# An antibody Fv against a PAAR domain-containing protein

The starting design was an antibody Fv whose heavy and light chains both met the target, a PAAR domain-containing protein from Gammaproteobacteria. All structures and outcomes here came from computational prediction, not from an assay.

Target: MRTIIQGKKVILVGDTTTTGGKVLSGSPLANQTQALARKGDPVFCPACKATGMISEGSTLANIAGVEIALEGHKVTCGCPDGCKLVASA

Starting design: VH: QVQLVQSGAEVKKPGASVKVSCKASGYTFTNYTIHWVRQAPGQGLEWVGWIHPKEGVAFYAQKFRGRVTMTRDTSISTAYMELSRLRSDDTAVYYCARFVTSYQDGLTGFSPWGRGTLVTVSS VL: QAVLTQPPSVSGAPGQRVTISCTGSSSNDFEYTDFHWYQQLPGTAPKLLIYENNKRPSGVPDRFSGSKSGTSASLAITGLQAEDEADYYCQSNLIYTPAQVFGGGTQLTVL

Modelled complex:
């Protein structure tokens, strides 16, 4: 069962993006079945064939001082407009 | 016609800072990341980091974190790299280069490169 | 630590074939990335020579070719000419960090 913060699902390793990207790492400290993504975590983007990073995070929730990433948050990659995080389930 | 024009050579003392500029022309500046790559005399290419000009977001190689800042001014299509607390082993030619993807331009890699900016750090 | 290793130098006679290797330090870093090659003539900036392992930009002669196998890439130059005397760099991106990696460079001498 995926945690919801500010009406949005948290993002876990293996989740995707609007350009078909994949979240590659996160924090294991969130007691989730997969590592939980935070601002700064890497995301591979197949559209631009480059790894970018999560550039947006929750204003309310963090792990070790680093903002938790949520569904719909921005990823900065090689694409001009970047992409958005998608929670798989 | 796509080109990157860099600022002129700099001579600095240890402990100072340097800010190198890279002006883009012939393409939409905000559509591509700008990377900085340096080359010490007689040495290979060393990647420093990138900036995404549209978002102003930058990422730095671990070696330079805490000393490098990459910025841009989209109104004049110019990227900047500032390196602080200079030491003699920072003496190098500093290149800016645009990273392109086949998705946008039919080729992938660093194209074009600026001509480089020599930064000499000596006492 | 992600590293691309190239031989420091190679040489060949005019008209001959040379190859330059580029070996990635681990499969986690380089198995699924593309390799690109740059030519740097003395006193000049690098120039894109081969992209996406084996593709040539417009204006690059077909005597330059590239290949990839696993975490290793190779640049081949046939019909070697005096103006090919330059430094050659491979480059790839990392998957797990938004970073780029250059090989150490290979000095090609035409004898």
């Amino acid at each position: 069962m995926r945690t919801i913060i500010q009406g949005k699902k948290v993002i876990l390793v293996g989740d995707t993006t609007t350009t078909g990207g994949k979240v590659l790492s996160g924090s294991p400290l969130a007691n989730q079945t997969q590592a939980l993504a935070r601002k700064g975590d890497p995301v591979f983007c197949p559209a631009c064939k480059a790894t970018g990073m999560i550039s947006e995070g929750s204003t309310l929730a963090n792990i070790a001082g680093v903002e938790i990433a949520l569904e719909g948050h921005k990823v900065t990659c090689g694409c001009p407009d970047g992409c958005k995080l998608v929670a798989s389930a | 016609q796509v080109q990157l024009v860099q600022s002129g050579a700099e001579v600095k003392k240890p402990g100072a800072s340097v800010k190198v500029s890279c002006k883009a022309s012939g393409y939409t500046f905000t559509n591509y990341t700008i990377h900085w790559v340096r080359q010490a005399p007689g040495q290979g290419l060393e990647w420093v980091g990138w900036i995404h000009p549209k978002e102003g977001v930058a990422f730095y190689a671990q070696k330079f974190r805490g000393r490098v800042t990459m910025t841009r001014d989209t109104s004049i299509s110019t990227a900047y790299m500032e390196l602080s607390r200079l030491r003699s082993d920072d003496t190098a030619v500093y290149y800016c280069a645009r990273f392109v993807t086949s998705y946008q331009d039919g080729l992938t890699g660093f194209s074009p490169w600026g001509r480089g900016t020599l930064v000499t750090v000596s006492s | 630590q992600a590293v691309l290793t190239q031989p420091p130098s190679v040489s060949g006679a005019p008209g001959q074939r040379v190859t330059i290797s580029c070996t990635g330090s681990s499969s986690n870093d380089f198995e699924y990335t593309d390799f690109h090659w740059y030519q740097q003539l003395p006193g000049t900036a690098p120039k894109l020579l081969i992209y996406e392992n084996n593709k040539r930009p417009s204006g690059v002669p077909d005597r330059f070719s590239g290949s990839k196998s696993g975490t290793s890439a190779s640049l081949a130059i046939t019909g070697l000419q005096a103006e090919d005397e330059a430094d050659y760099y491979c480059q790839s991106n990392l998957i797990y960090t938004p970073a780029q990696v250059f090989g150490g460079g290979t000095q090609l001498t035409v004898l």

Numbering is sequential along each chain, not by an antibody scheme. Binder residues are marked heavy or light, and unmarked residues belong to the target.

The heavy chain covered the target from T76 to D81, where heavy H52 hydrogen-bonded to the backbone of C77 and C79 and heavy K54 formed a salt bridge with D81. Light D34 and light E52 paired with K49, while CDR-L3 lay along the strand around T51.

## CDR-L3 and the heavy-chain loops near T76

The first variant was light T97A + light P98L. The threonine had grazed T51, and the proline had rested against T51 and G52. Introduced into the starting design, the pair produced a large loss in predicted binding. No reliable pose emerged, so contacts could not explain the loss.

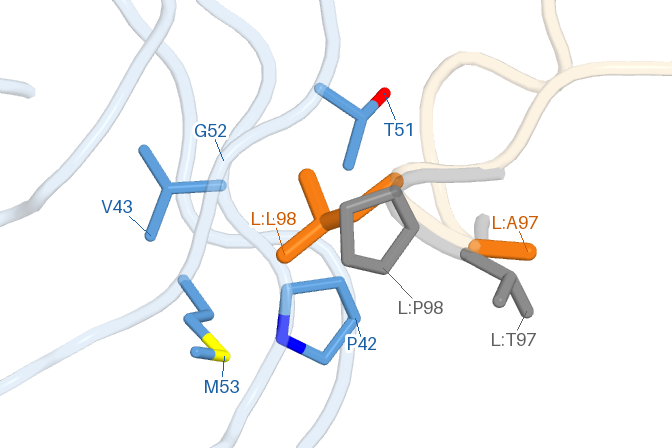
Light T97A + light P98L laid onto the earlier pose near T51 and G52, with old side chains gray, new ones orange and target residues blue. Each close-up shows one of several predicted models, with close polar atoms joined by dashes; a bond that most other predictions lack is treated as absent in the text.

Heavy T33S + light I95V shortened a threonine that brushed C77 and an isoleucine that leaned on F44 and made a backbone hydrogen bond to T51. This binder was predicted to underperform the incumbent, still the starting design. Its placement was uncertain. Reduced hydrophobic cover of F44 was one possible cause, but neither mutation was tested alone.

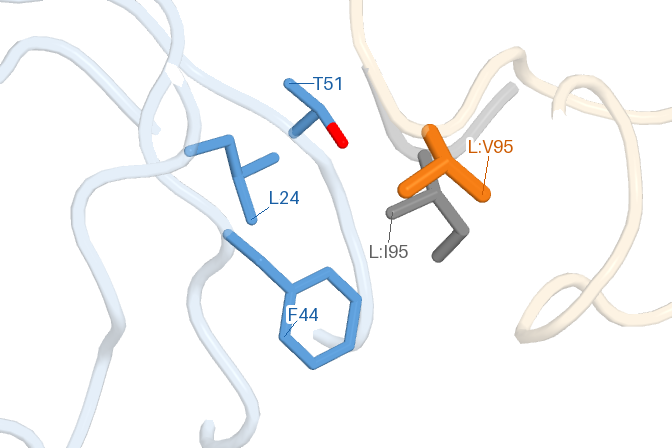
Light I95V near L24, F44 and T51.

Heavy E55L + light N93D replaced a glutamate that lay against T76 and hydrogen-bonded to it, and an asparagine at the edge of K49. Carrying both, the binder was essentially unchanged in predicted binding, and the incumbent stayed. The leucine contacted T76 and D81, while the aspartate only skimmed K49 and A50. New packing may have offset the lost hydrogen bond.

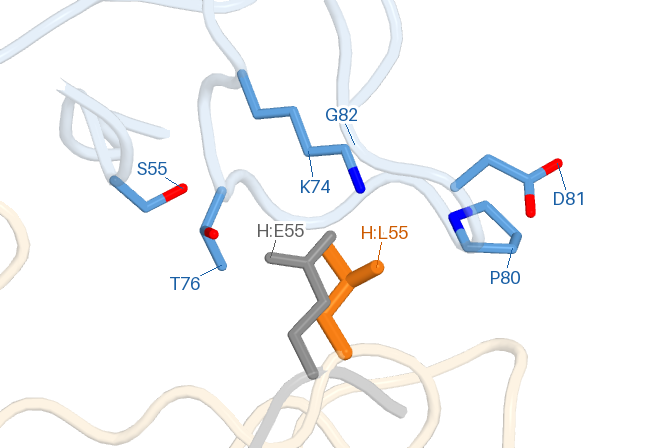
Heavy E55L near K74, T76 and D81.

Light Y96F + light P98N altered the tyrosine against L24 and the proline over T51 and G52. In the incumbent, these mutations produced a large loss in computed binding. The variant could not be placed reliably, leaving the cause unresolved, though light P98 had now been replaced in both severe losses.

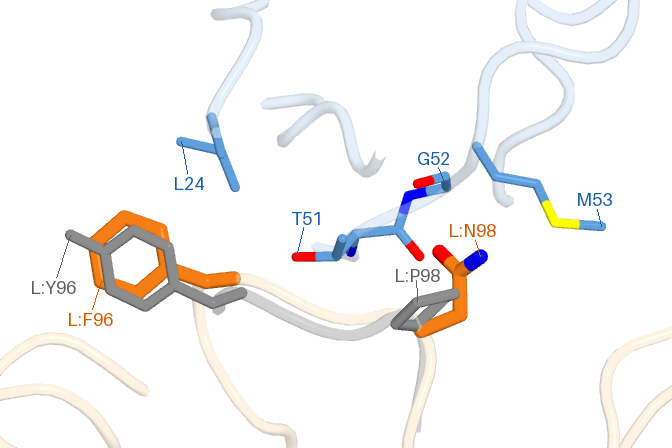
Light Y96F + light P98N laid onto the earlier pose near L24, T51 and G52.

## The light chain along K49 to G52

Light T33I + light Y96R changed a threonine with no lasting target contact and the tyrosine against L24. The binder was predicted to outbind the incumbent by a wide margin, and both mutations were carried forward. The isoleucine settled against F44, K49 and A50, whereas the arginine only brushed L24, P42 and T51. Filling an unused nonpolar patch was the likeliest explanation, although this variant did not separate the mutations.

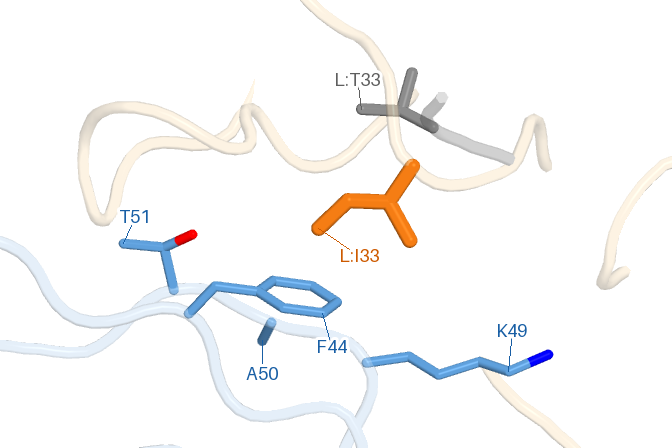
Light T33I near F44, K49 and A50.

Light P98H replaced only the proline over T51 and G52. Carrying it, the binder was severely impaired in predicted binding relative to the new incumbent. The histidine scarcely reached T51. Light T97 gained a backbone hydrogen bond to T51, but heavy W50 moved from T76 to G78, light I33 lost K49 and heavy Q104 lost P80. The bulkier ring probably fitted poorly so close to the strand, disturbing both chains.

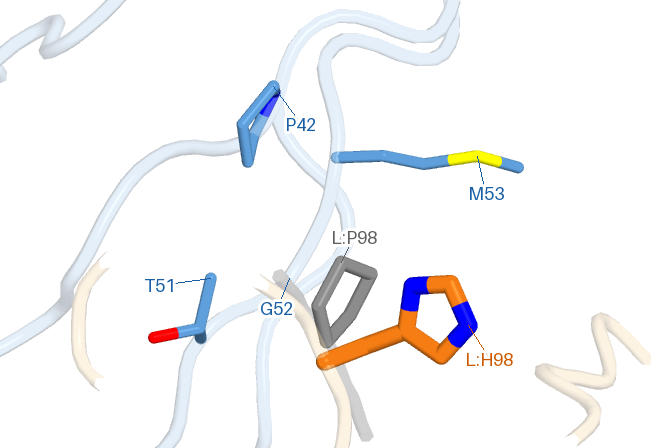
Light P98H near P42, T51, G52 and M53.

## Around P80, T76 and the T51 strand

Heavy N31W + heavy Q104N changed residues that both rested on P80. Introduced into the incumbent, they produced no net change in predicted binding and were dropped. The tryptophan kept P80 without finding new partners, and the shorter asparagine almost lost it. The extra aromatic surface apparently went unused.

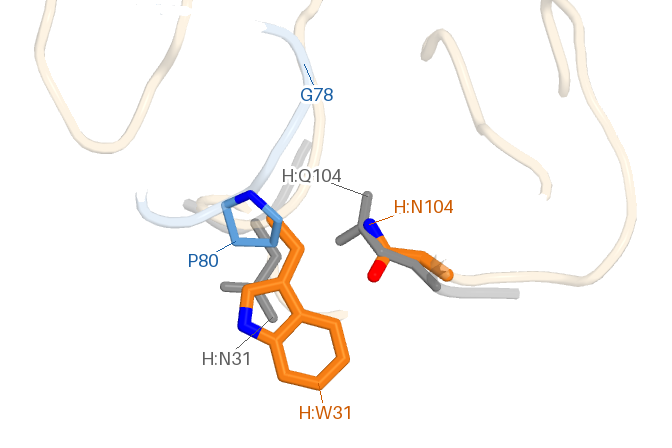
Heavy N31W + heavy Q104N near G78 and P80.

In heavy E55M + light P98A, the glutamate had contacted T76 and, in this incumbent, formed a salt bridge with K74. The proline had covered T51 and G52. The variant roughly matched the incumbent in modelled binding and was not kept. Methionine lay along K74 and T76, and alanine retained G52. Heavy W50 gained M53, while light I33 lost A50. Alanine may have been small enough to fit the proline's space.

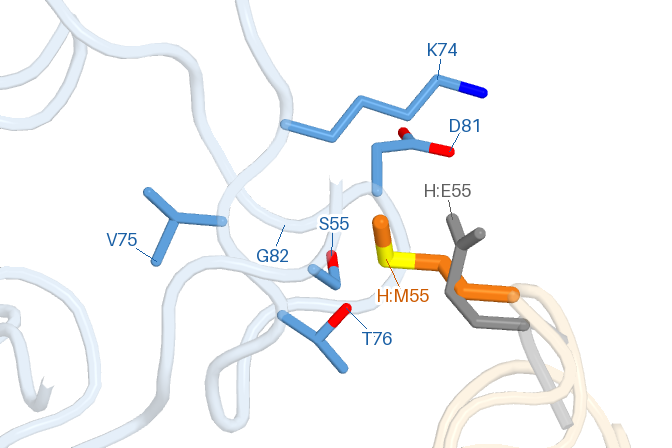
Heavy E55M near K74, T76 and D81.

Heavy V57L + light R96G enlarged a valine on T76 and removed the arginine side chain lying loosely by L24, P42 and T51. With these mutations, the binder was impaired in predicted binding. Leucine added M53 and S55, and glycine made a backbone hydrogen bond to T51. Despite further gains elsewhere, light I95 lost its own bond to T51, heavy H52 lost P80 and light I33 lost A50. Glycine may have loosened CDR-L3, or leucine may have displaced its neighbours.

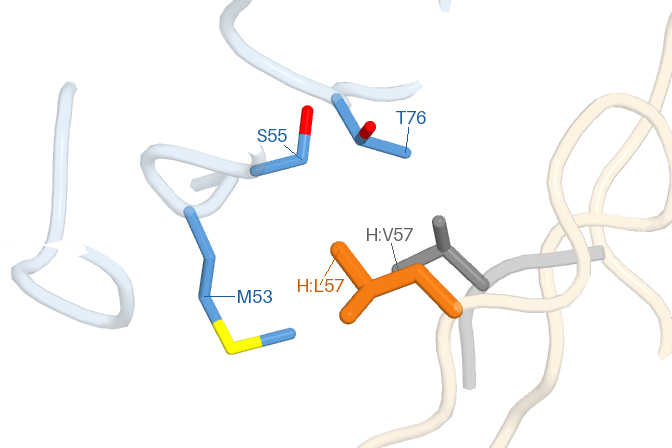
Heavy V57L near M53, S55 and T76.

## The cysteine-bearing loops

Heavy S102R + light N93Q replaced a serine without a steady partner and an asparagine that skimmed K49 and A50. Added to the incumbent, the pair produced a gain in predicted binding and was kept. Glutamine hydrogen-bonded to the K49 backbone, while arginine merely grazed A47 and C48. Heavy Y103 gained C48 and heavy Q104 lost P80. The longer amide's reach plausibly helped, though neither mutation was isolated.

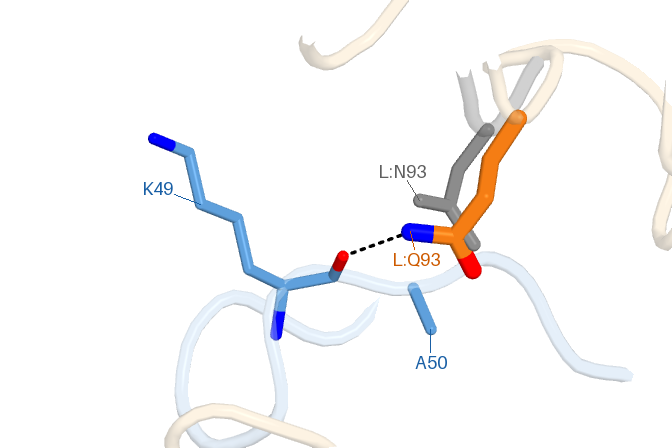
Light N93Q near K49 and A50.

In heavy H52Y + heavy Y103V, the histidine had touched T76 and P80 and bonded to the C77 and C79 backbone. The old tyrosine had spanned A47, C48, C79 and P80. The variant was predicted to underperform the incumbent. Heavy Y52 met T76 and G78 without those hydrogen bonds, valine made no lasting contact, and heavy K54 traded its D81 salt bridge for a bond to the P80 backbone. Either ring's replacement could have accounted for the loss.

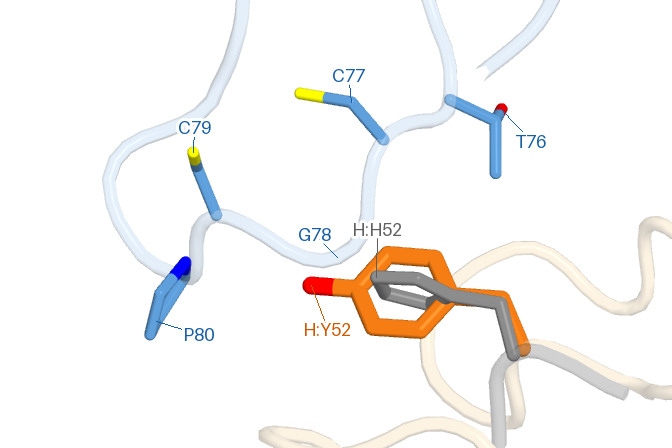
Heavy H52Y beside T76 through P80.

Heavy E55D shortened the glutamate that lay against T76 and hydrogen-bonded to it. Carrying this mutation, the binder was improved in predicted binding and became the incumbent. Aspartate kept the hydrogen bond but not the packing, and heavy H52 lost its bond to C77. The contacts did not explain the gain, although a shorter side chain may cost less flexibility to hold in place.

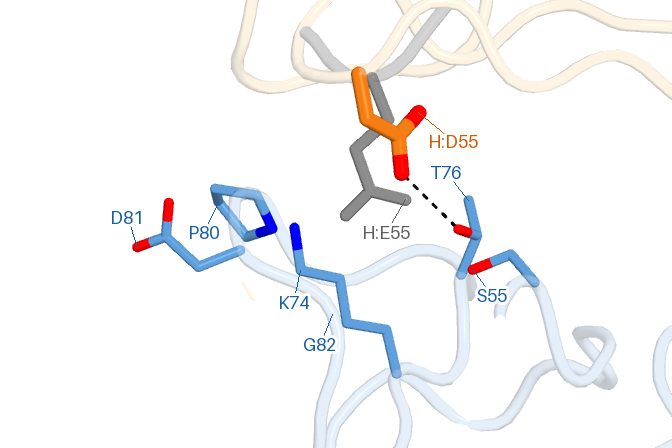
Heavy E55D near K74, T76 and D81.

## The K49 region and CDR-H2

Light I33T reverted the isoleucine covering F44, K49 and A50. Introduced into the incumbent, it produced a loss in predicted binding. Threonine held no steady contact, and light L94 lost its backbone hydrogen bond to T51. This isolated a contribution from light I33, probably through nonpolar packing that also steadied CDR-L3.

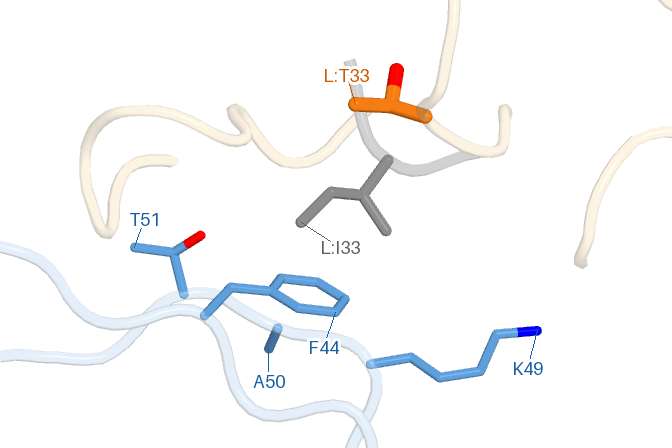
Light I33T near F44, K49, A50 and T51.

Heavy H52Y + light P98L replaced the histidine contacting T76, P80 and the C79 backbone, along with the proline over T51 and G52. This binder was predicted to fall far short of the incumbent. The pose shifted, with tyrosine retaining only T76 and leucine spreading over P42, T51, G52 and M53. The heavy K54 salt bridge and the light L94 hydrogen bond disappeared, and light Q93 switched from K49 to T51. Added bulk seemingly pushed the polar contacts out of register.

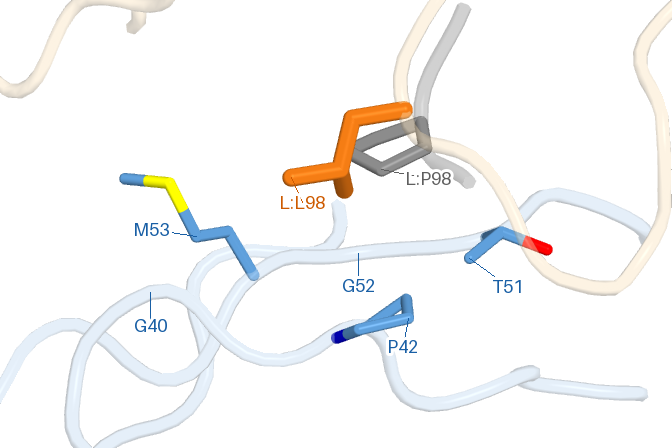
Light P98L near P42, T51, G52 and M53.

Heavy R102K exchanged an arginine that by then had no persistent target contact. Carrying it, the binder was about unchanged in predicted binding, so arginine stayed. Lysine sat near the like charge of K49 without an evident penalty, suggesting a peripheral position.

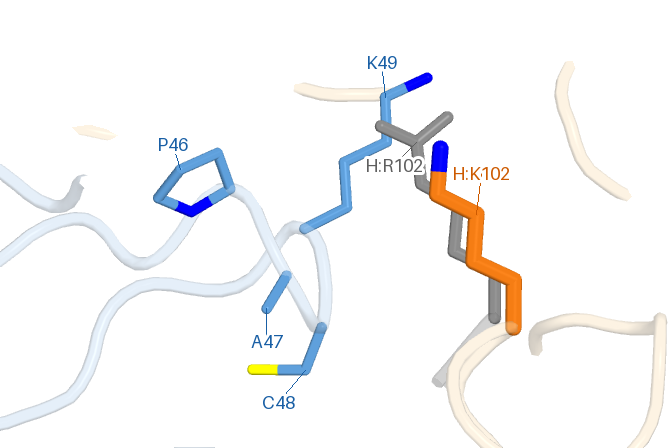
Heavy R102K near A47, C48 and K49.

## The whole interface

The best design carried heavy E55D + heavy S102R + light T33I + light N93Q + light Y96R. It was predicted to bind far better than the start, with a confidently modelled interface.

Final design: VH: QVQLVQSGAEVKKPGASVKVSCKASGYTFTNYTIHWVRQAPGQGLEWVGWIHPKDGVAFYAQKFRGRVTMTRDTSISTAYMELSRLRSDDTAVYYCARFVTRYQDGLTGFSPWGRGTLVTVSS VL: QAVLTQPPSVSGAPGQRVTISCTGSSSNDFEYIDFHWYQQLPGTAPKLLIYENNKRPSGVPDRFSGSKSGTSASLAITGLQAEDEADYYCQSQLIRTPAQVFGGGTQLTVL

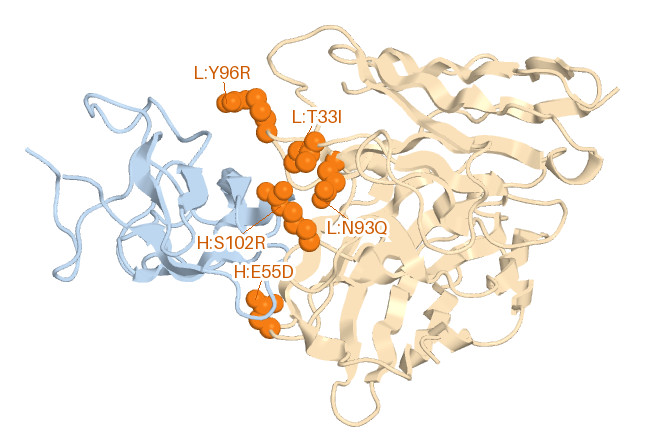
The final complex, with the target pale blue, the binder pale orange and side chains that differ from the start as orange spheres.

On the light chain, the predictions favored a hydrophobic side chain at light 33 against F44, K49 and A50, and a compact one at light 98 over G52. Proline suited the latter, and alanine was tolerated in a paired variant. The best design also kept CDR-L3 backbone hydrogen bonds to T51 and the light D34 salt bridge, with light Q93 reaching the K49 backbone.

On the heavy chain, they favored a short acidic residue at heavy 55 bonding to T76. They also favored designs that kept heavy H52 against the C79 backbone, heavy K54 paired with D81 and aromatic heavy Y103 across both cysteine-bearing loops.

The predictions argued against threonine at light 33 and histidine at light 98. From paired mutations only, they also cautioned against leucine or asparagine at light 98, tyrosine at heavy 52, and smaller residues at heavy 103 or light 95. Extra contacts did not help when existing hydrogen bonds and salt bridges were displaced to make them.